Engineer: The target is alkyl hydroperoxide reductase E: MGMTHASPRTALTGQPAPDFTLPSSGGDPVTLSSYRGHKNVVLVFYPLDFSPVCSMQLPEYSGRQDDFGDAGAVVLGVNRDSVYAHRAWAAEYGIEVPLLADMNLKVAHEYGVAIDERGTSQRAVFVIDREGVVRFEYVEEKTGDYTLRPEQVLAKVREL

The starting design is a 69-residue minibinder: SDEEEEEEAEAVKAEYRYFIGRFEEKGKHEYAEQLREVIAKMDANPAFLRAVLATAEPLMAYLLELVQQ

Backbone model:
């Protein structure tokens, strides 16, 4: 595991996903619990808009949105950037996944993925079922690592 | 001001070109190409430019981290 980047965290798998309401690039704020009873949620934490690794990752999720939708899931991106930055980045990179603004890192802290020294989050994925329970979580060892790809996440969603 | 924004934009793009060189030296060619795309989009789209400038400091810290990984 990475020696310099993460505080120890408590796993959430099997636990209720911490609820939140965040501003969204898609317009209206997103409340996680609004999906309860309706959709599985794939929550993608990533360090920063406009960065190299993130600019590969988020378009890849957008490219698989129909597959996630067919599996009964929505994909949401989350990081410290404002919706202003999210909209500008998404427009230029064709990112159609809603991007949520966690500017104070409160949600990143609740999920145990905040990096206070950088004012950002780790790269991590949480799969949350229709009952609002975390069923799968994966935190990259280094923020530059992108080892868990959308196809692997989709496979987890399909197991629900 | 407009003059300060232009100076900041040029400074940020110069920093990105420095990181492009560092990524090329490390064989991280895809990262370098992505930064070239950011520069091109900054030049072509004022709203994109302003958004990048608003996040420039944490972005530079992250780029340094990526070069070192």
């Amino acid at each position: 595991m990475g020696m310099t980047h993460a505080s120890p965290r408590t796993a959430l798998t099997g636990q209720p996903a911490p609820d939140f309401t965040l501003p969204s690039s898609g317009g209206d704020p997103v409340t996680l619990s609004s999906y309860r009873g309706h959709k599985n949620v794939v929550l993608v934490f990533y360090p920063l808009d406009f960065s190299p690794v993130c600019s590969m990752q988020l378009p890849e999720y957008s490219g698989r949105q129909d597959d996630f939708g067919d599996a009964g899931a929505v994909v949401l991106g989350v990081n410290r950037d404002s919706v202003y930055a999210h909209r500008a980045w998404a427009a230029e990179y064709g990112i159609e996944v809603p991007l949520l603004a966690d500017m104070n890192l409160k949600v990143a802290h609740e999920y145990g993925v905040a990096i206070d020294e950088r004012g950002t989050s780790q790269r991590a994925v949480f799969v949350i079922d229709r009952e609002g329970v975390v069923r799968f979580e994966y935190v990259e060892e280094k923020t530059g690592d992108y080892t868990l790809r959308p196809e692997q996440v989709l496979a987890k969603v399909r197991e629900l | 001001s407009d003059e300060e924004e232009e100076e900041e934009a040029e400074a940020v793009k110069a920093e990105y070109r420095y990181f492009i060189g560092r990524f090329e030296e490390k064989g991280k060619h895809e990262y370098a190409e992505q930064l070239r795309e950011v520069i091109a989009k900054m030049d072509a789209n004022p709203a994109f430019l302003r958004a990048v400038l608003a996040t420039a400091e944490p972005l530079m810290a992250y780029l340094l981290e990526l070069v070192q990984q």

How does it sit?

Analyst: Its second and third helices face the target. Binder Y31, Q34, L35, L63 and L66 gather around target P52, while binder F48, A51, V52 and L59 cover target F50. Binder Y62 lies against target P47, L48, S51 and T143. Salt bridges join binder K41 to target E92 and binder E65 to target R118. All structures and binding outcomes here are computed predictions, not measurements.

Engineer: With that as the reference, what does A51->K + Y62->A do?

Analyst: Predicted affinity is far lower, and the model cannot place the binder reliably. Alanine removes the ring and its hydrogen bonds to target R123 and the T143 backbone, while lysine may crowd target F50 and Y84. Either edit could be responsible.

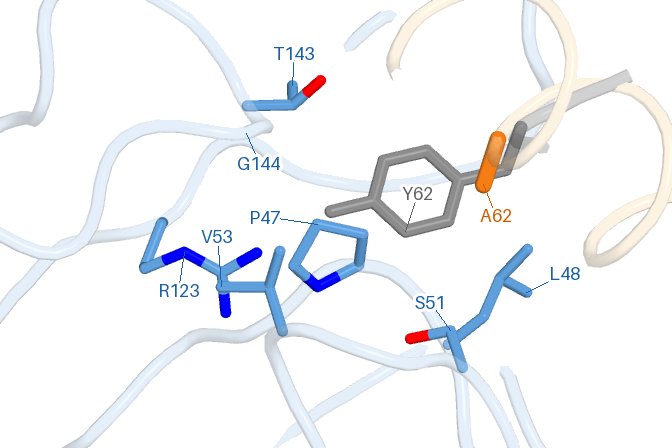
Y62->A, overlaid on the reference pose near target L48, R123 and T143, with the old side chain gray, the new one orange and target residues blue. The close-ups each come from a single predicted structure, whose polar contacts are dashed; the text follows the consensus of the predictions, so the two can differ.

Engineer: What about D43->N?

Analyst: It is predicted to be harmless, with no gain. Neither side chain at this helix 2 position keeps contact with the target, which probably explains why removing the charge matters little.

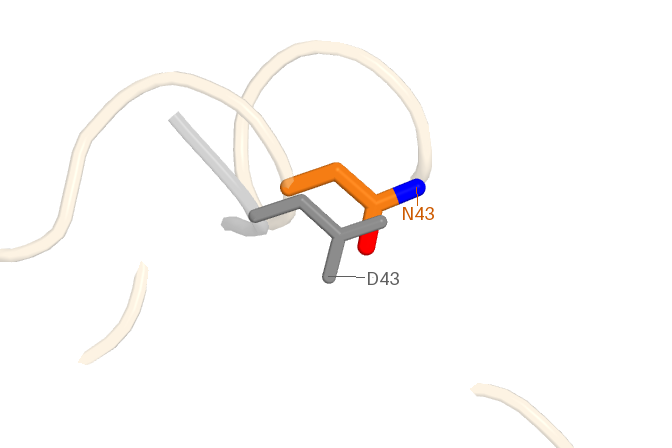
D43->N, with no target residue near enough to draw.

Engineer: And E37->P + F48->E?

Analyst: This variant is far less likely to bind, by the model, and has no dependable pose. Binder F48 rested against target F50, E92 and Y93, an aromatic and acidic patch that should suit glutamate poorly. Binder E37 only grazed target Y93, but proline could disrupt helix 2, so the cause is unresolved.

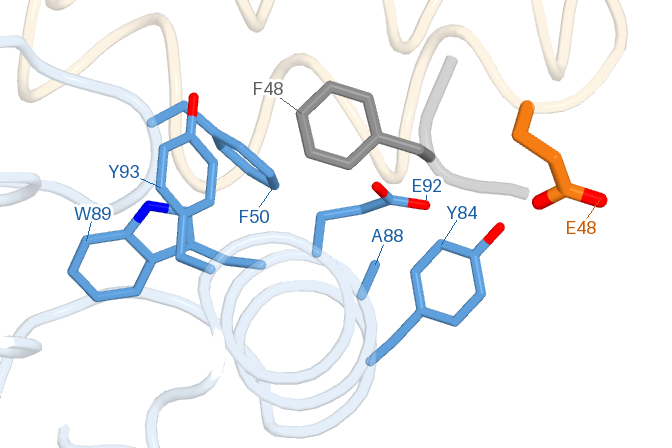
F48->E, overlaid on the reference pose beside target F50, E92 and Y93.

Engineer: What happens with K41->L?

Analyst: Predicted affinity is about the same, so the reference stays. Leucine gives up the salt bridge but still lies against target E92 and Y93, and binder T55 picks up target F50 and D81. The bridge appears dispensable here.

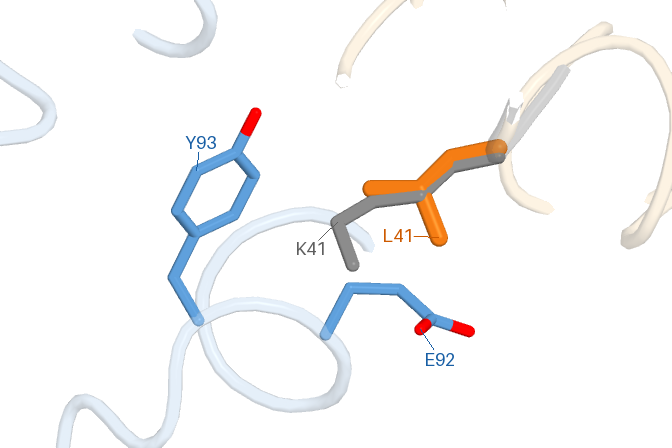
K41->L beside target E92 and Y93.

Engineer: How does Q69->S fare?

Analyst: Expected binding hardly changes. The terminal glutamine touched target K142 and hydrogen-bonded to target T143 and the G144 backbone. Serine holds none of these, suggesting they add little. Binder Y62 also trades a hydrogen bond from the backbone of target T143 to that of P52.

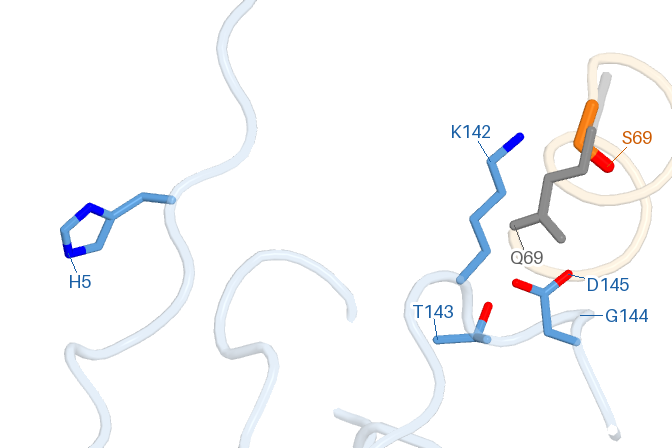
Q69->S near target K142, T143 and G144.

Engineer: And A51->G?

Analyst: The design is about as likely to bind, by the model. Alanine's methyl group met target F50 and Y84, whereas glycine only brushes the former. New contacts from binder T55 to target D81 and binder L59 to target L48 may compensate.

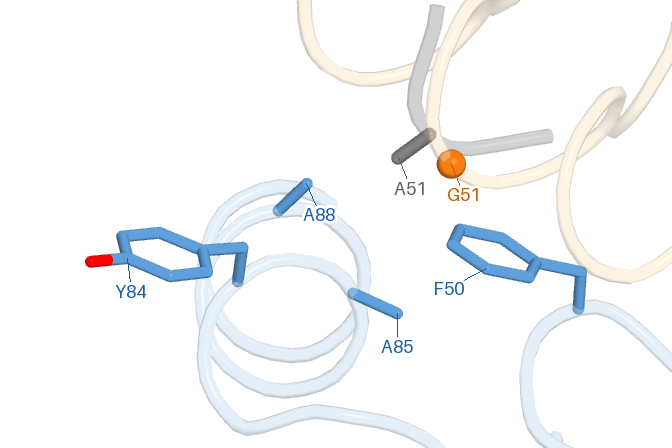
A51->G near target F50 and Y84.

Engineer: What does K41->E do?

Analyst: It is expected to give a much weaker binder. The salt bridge with target E92 becomes a close pair of negative charges, and binder N45 loses its hydrogen bond to that residue. Since leucine is tolerated, repulsion is a likelier cause than the missing bridge.

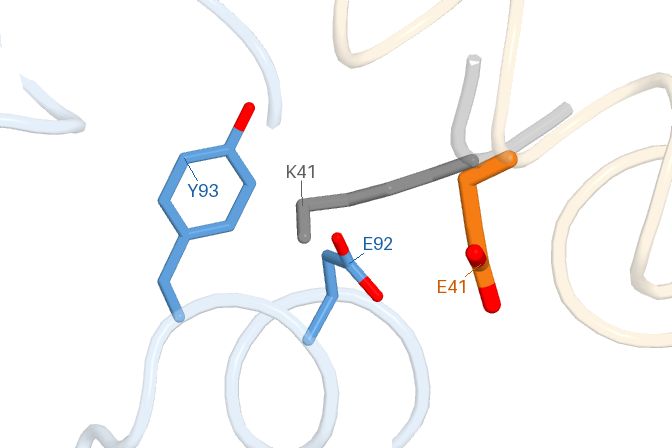
K41->E beside target E92 and Y93.

Engineer: What about P58->L?

Analyst: Predicted affinity is higher, and this becomes the reference. Proline in helix 3 touched target L48; leucine keeps that contact and reaches target R80. Binder T55 also gains packing with target F50 and a hydrogen bond to target D81, though both appear with K41->L without benefit. The longer nonpolar side chain, or a more regular helix, may be what helps.

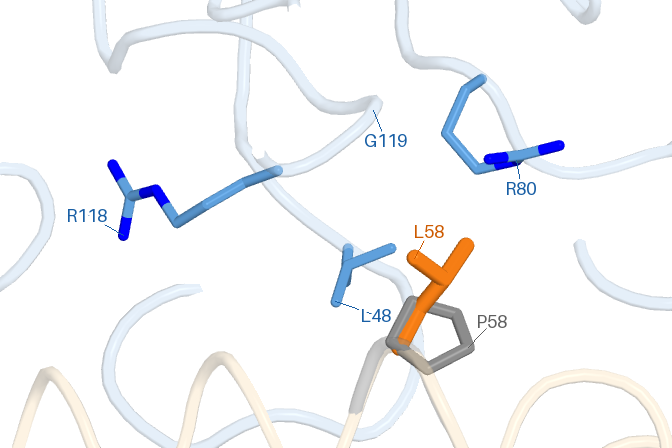
P58->L near target L48 and R80.

Engineer: With L58 carried forward, how does N45->Y + Q69->M do?

Analyst: The pair is predicted to be very harmful. Tyrosine in the binder's loop still touches target E92 but loses asparagine's hydrogen bond. Methionine lies against target K142 and G144 without glutamine's hydrogen bonds. The earlier tolerance of Q69->S casts suspicion on N45->Y, but this step does not separate them.

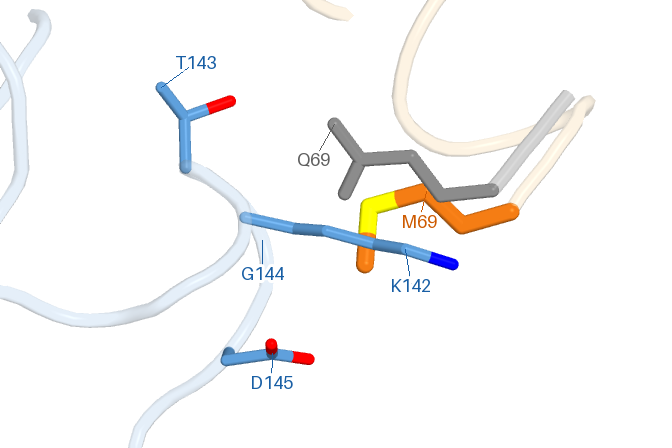
Q69->M near target K142, T143 and G144.

Engineer: And V38->L?

Analyst: This is expected to be a stronger binder, and it becomes the reference. Valine in helix 2 scarcely reached target F50 and Y93, while leucine settles against target F50, plausibly filling a hydrophobic gap. Binder L35 and F48 gain contact with target P52 and A88, respectively. In exchange, binder A51 and T55 ease off target F50, and binder N45 no longer packs against target E92.

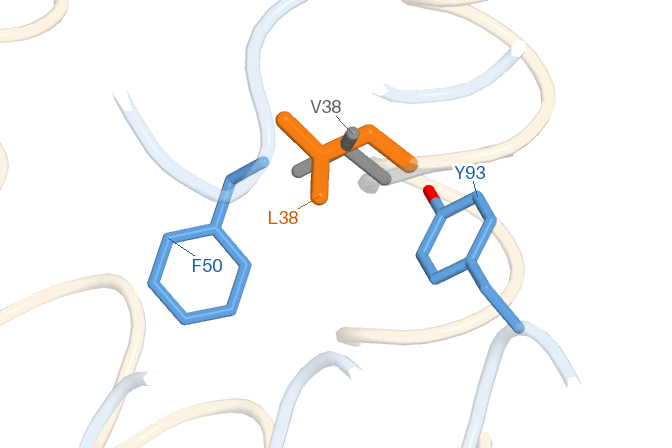
V38->L beside target F50 and Y93.

Engineer: Keeping L38 and L58, what does T55->Q do?

Analyst: Predicted affinity stays level. Threonine in helix 3 skimmed target F50, D81 and A85. Glutamine makes fuller contact with target F50, but that brings no evident benefit, and the edit is dropped.

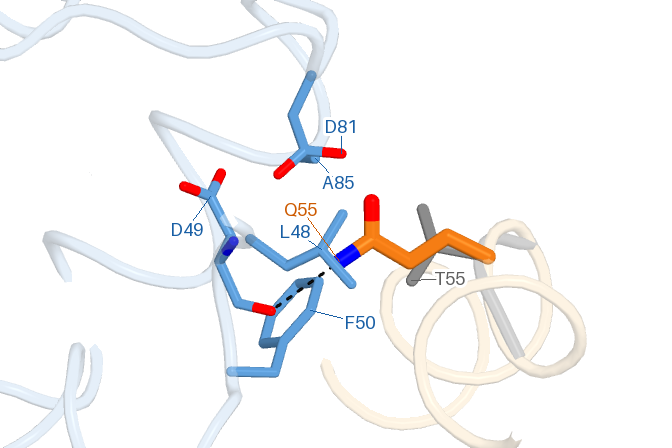
T55->Q near target F50, D81 and A85.

Engineer: What about Y31->F + F48->Y?

Analyst: Binding is less likely, by the model. Binder position 31 keeps target P52 and V53 but loses the hydrogen bond it makes in the reference to the target G144 backbone. Position 48 gains a hydroxyl and loses contact with target Y93. Either change could account for the decline.

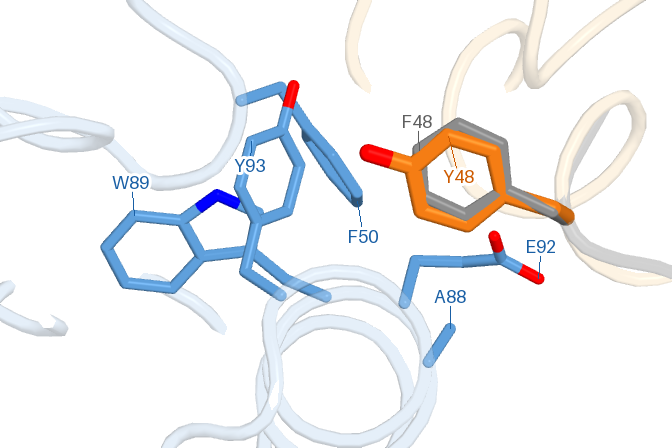
F48->Y among target F50, A88, E92 and Y93.

Engineer: How does T55->N fare?

Analyst: It is predicted to be neutral, so threonine stays. Asparagine replaces glancing contacts with a hydrogen bond to target D81. That bond may merely repay the cost of taking polar groups out of water.

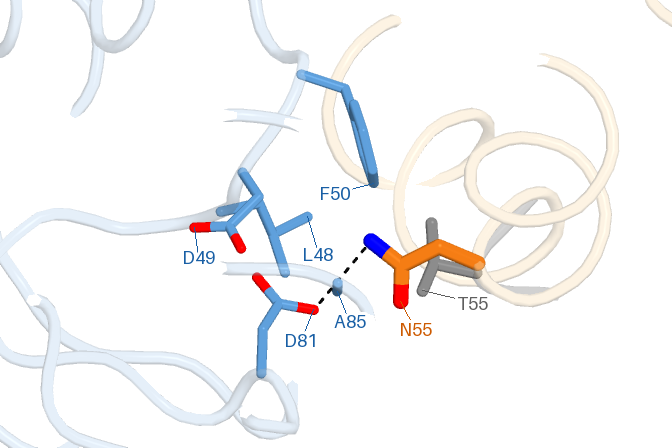
T55->N near target F50 and D81.

Engineer: And Q34->H + F48->W?

Analyst: Predicted affinity is much lower. Histidine leaves target M56, keeps P52 and reaches S51, Y93 and the F50 backbone. Tryptophan hydrogen-bonds to the target A88 backbone but loses target Y93. Binder Y31, L35 and K41 also lose contacts with target G144, P52 and Y93, respectively. The bulkier rings may unsettle the fit, though neither edit is isolated.

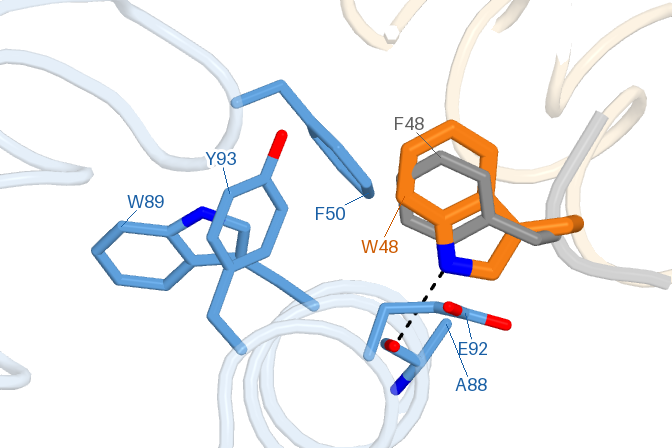
F48->W among target F50, A88, E92 and Y93.

Engineer: What happens with Y31->E + E37->I?

Analyst: Together they are predicted to be helpful, and both enter the reference. Glutamate keeps target P52 but loses target V53 and the G144 hydrogen bond. Isoleucine, like the residue it replaces, only grazes target Y93. Elsewhere, binder Q34 gains target S55 and binder L58 gains target T120. The contacts do not clearly explain the gain, and neither edit can be credited alone.

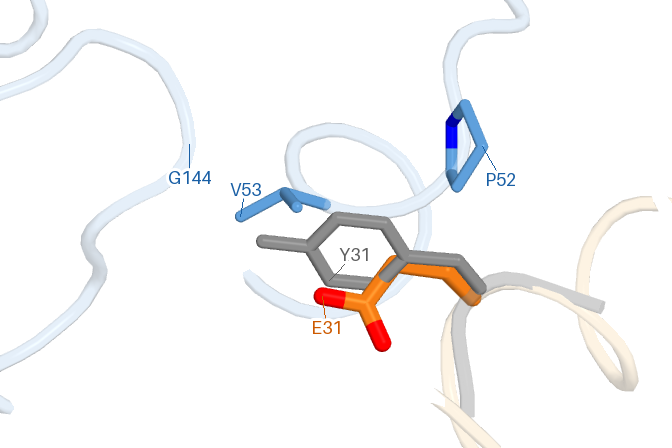
Y31->E near target P52, V53 and G144.

Engineer: On that reference, what does F48->D do?

Analyst: The result is expected to be a far weaker binder, with no reliable placement on the target. Phenylalanine spanned target F50, A88, E92 and Y93. Aspartate removes that broad nonpolar surface and would put a negative charge near target E92, and both effects probably hurt.

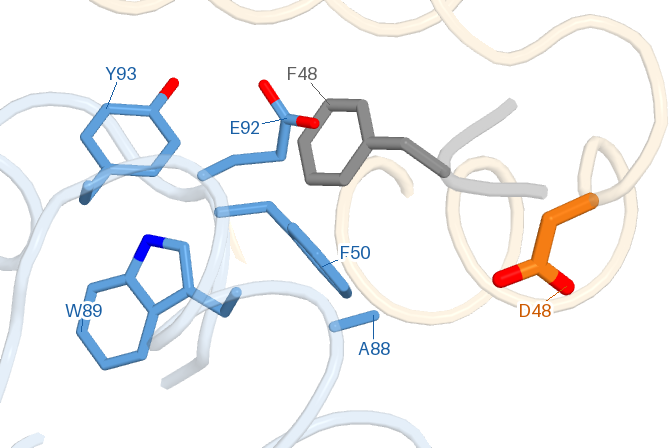
F48->D, overlaid on the reference pose among target F50, A88, E92 and Y93.

Engineer: Which design comes out best overall?

Analyst: The one carrying Y31->E + E37->I + V38->L + P58->L. Its predicted affinity is far higher than the starting design's, and its interface is modelled with confidence.

Its sequence is: SDEEEEEEAEAVKAEYRYFIGRFEEKGKHEEAEQLRILIAKMDANPAFLRAVLATAELLMAYLLELVQQ

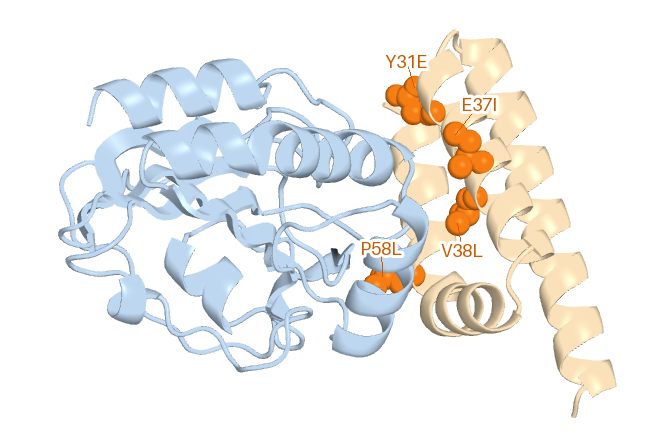
The final complex, with the target pale blue, the binder pale orange and side chains that differ from the start as orange spheres.

Engineer: So what does this target want from a binder?

Analyst: The predictions favor nonpolar side chains fitted around target L48, F50 and P52. That means leucine at binder positions 38 and 58, each helpful as a single edit, and phenylalanine at 48. Every variant replacing F48 fares worse, although only aspartate is tested alone.

The best model also keeps binder L35, L63 and L66 on target P52, binder V52 on target F50, and binder E65 paired with target R118, none of them varied. Binder Y62 offers both a ring and hydrogen bonds and looks worth keeping, though its removal is never isolated. Binder E31 and I37 are supported only as a pair.

Near target E92, the predictions accept lysine or leucine at binder position 41 and disfavor acids at 41 or 48. They suggest caution with proline in helix 2 and larger rings at 34, 45 or 48. Binder positions 43, 51, 55 and 69 tolerate the single edits tried, and an extra contact or hydrogen bond does not by itself raise predicted affinity.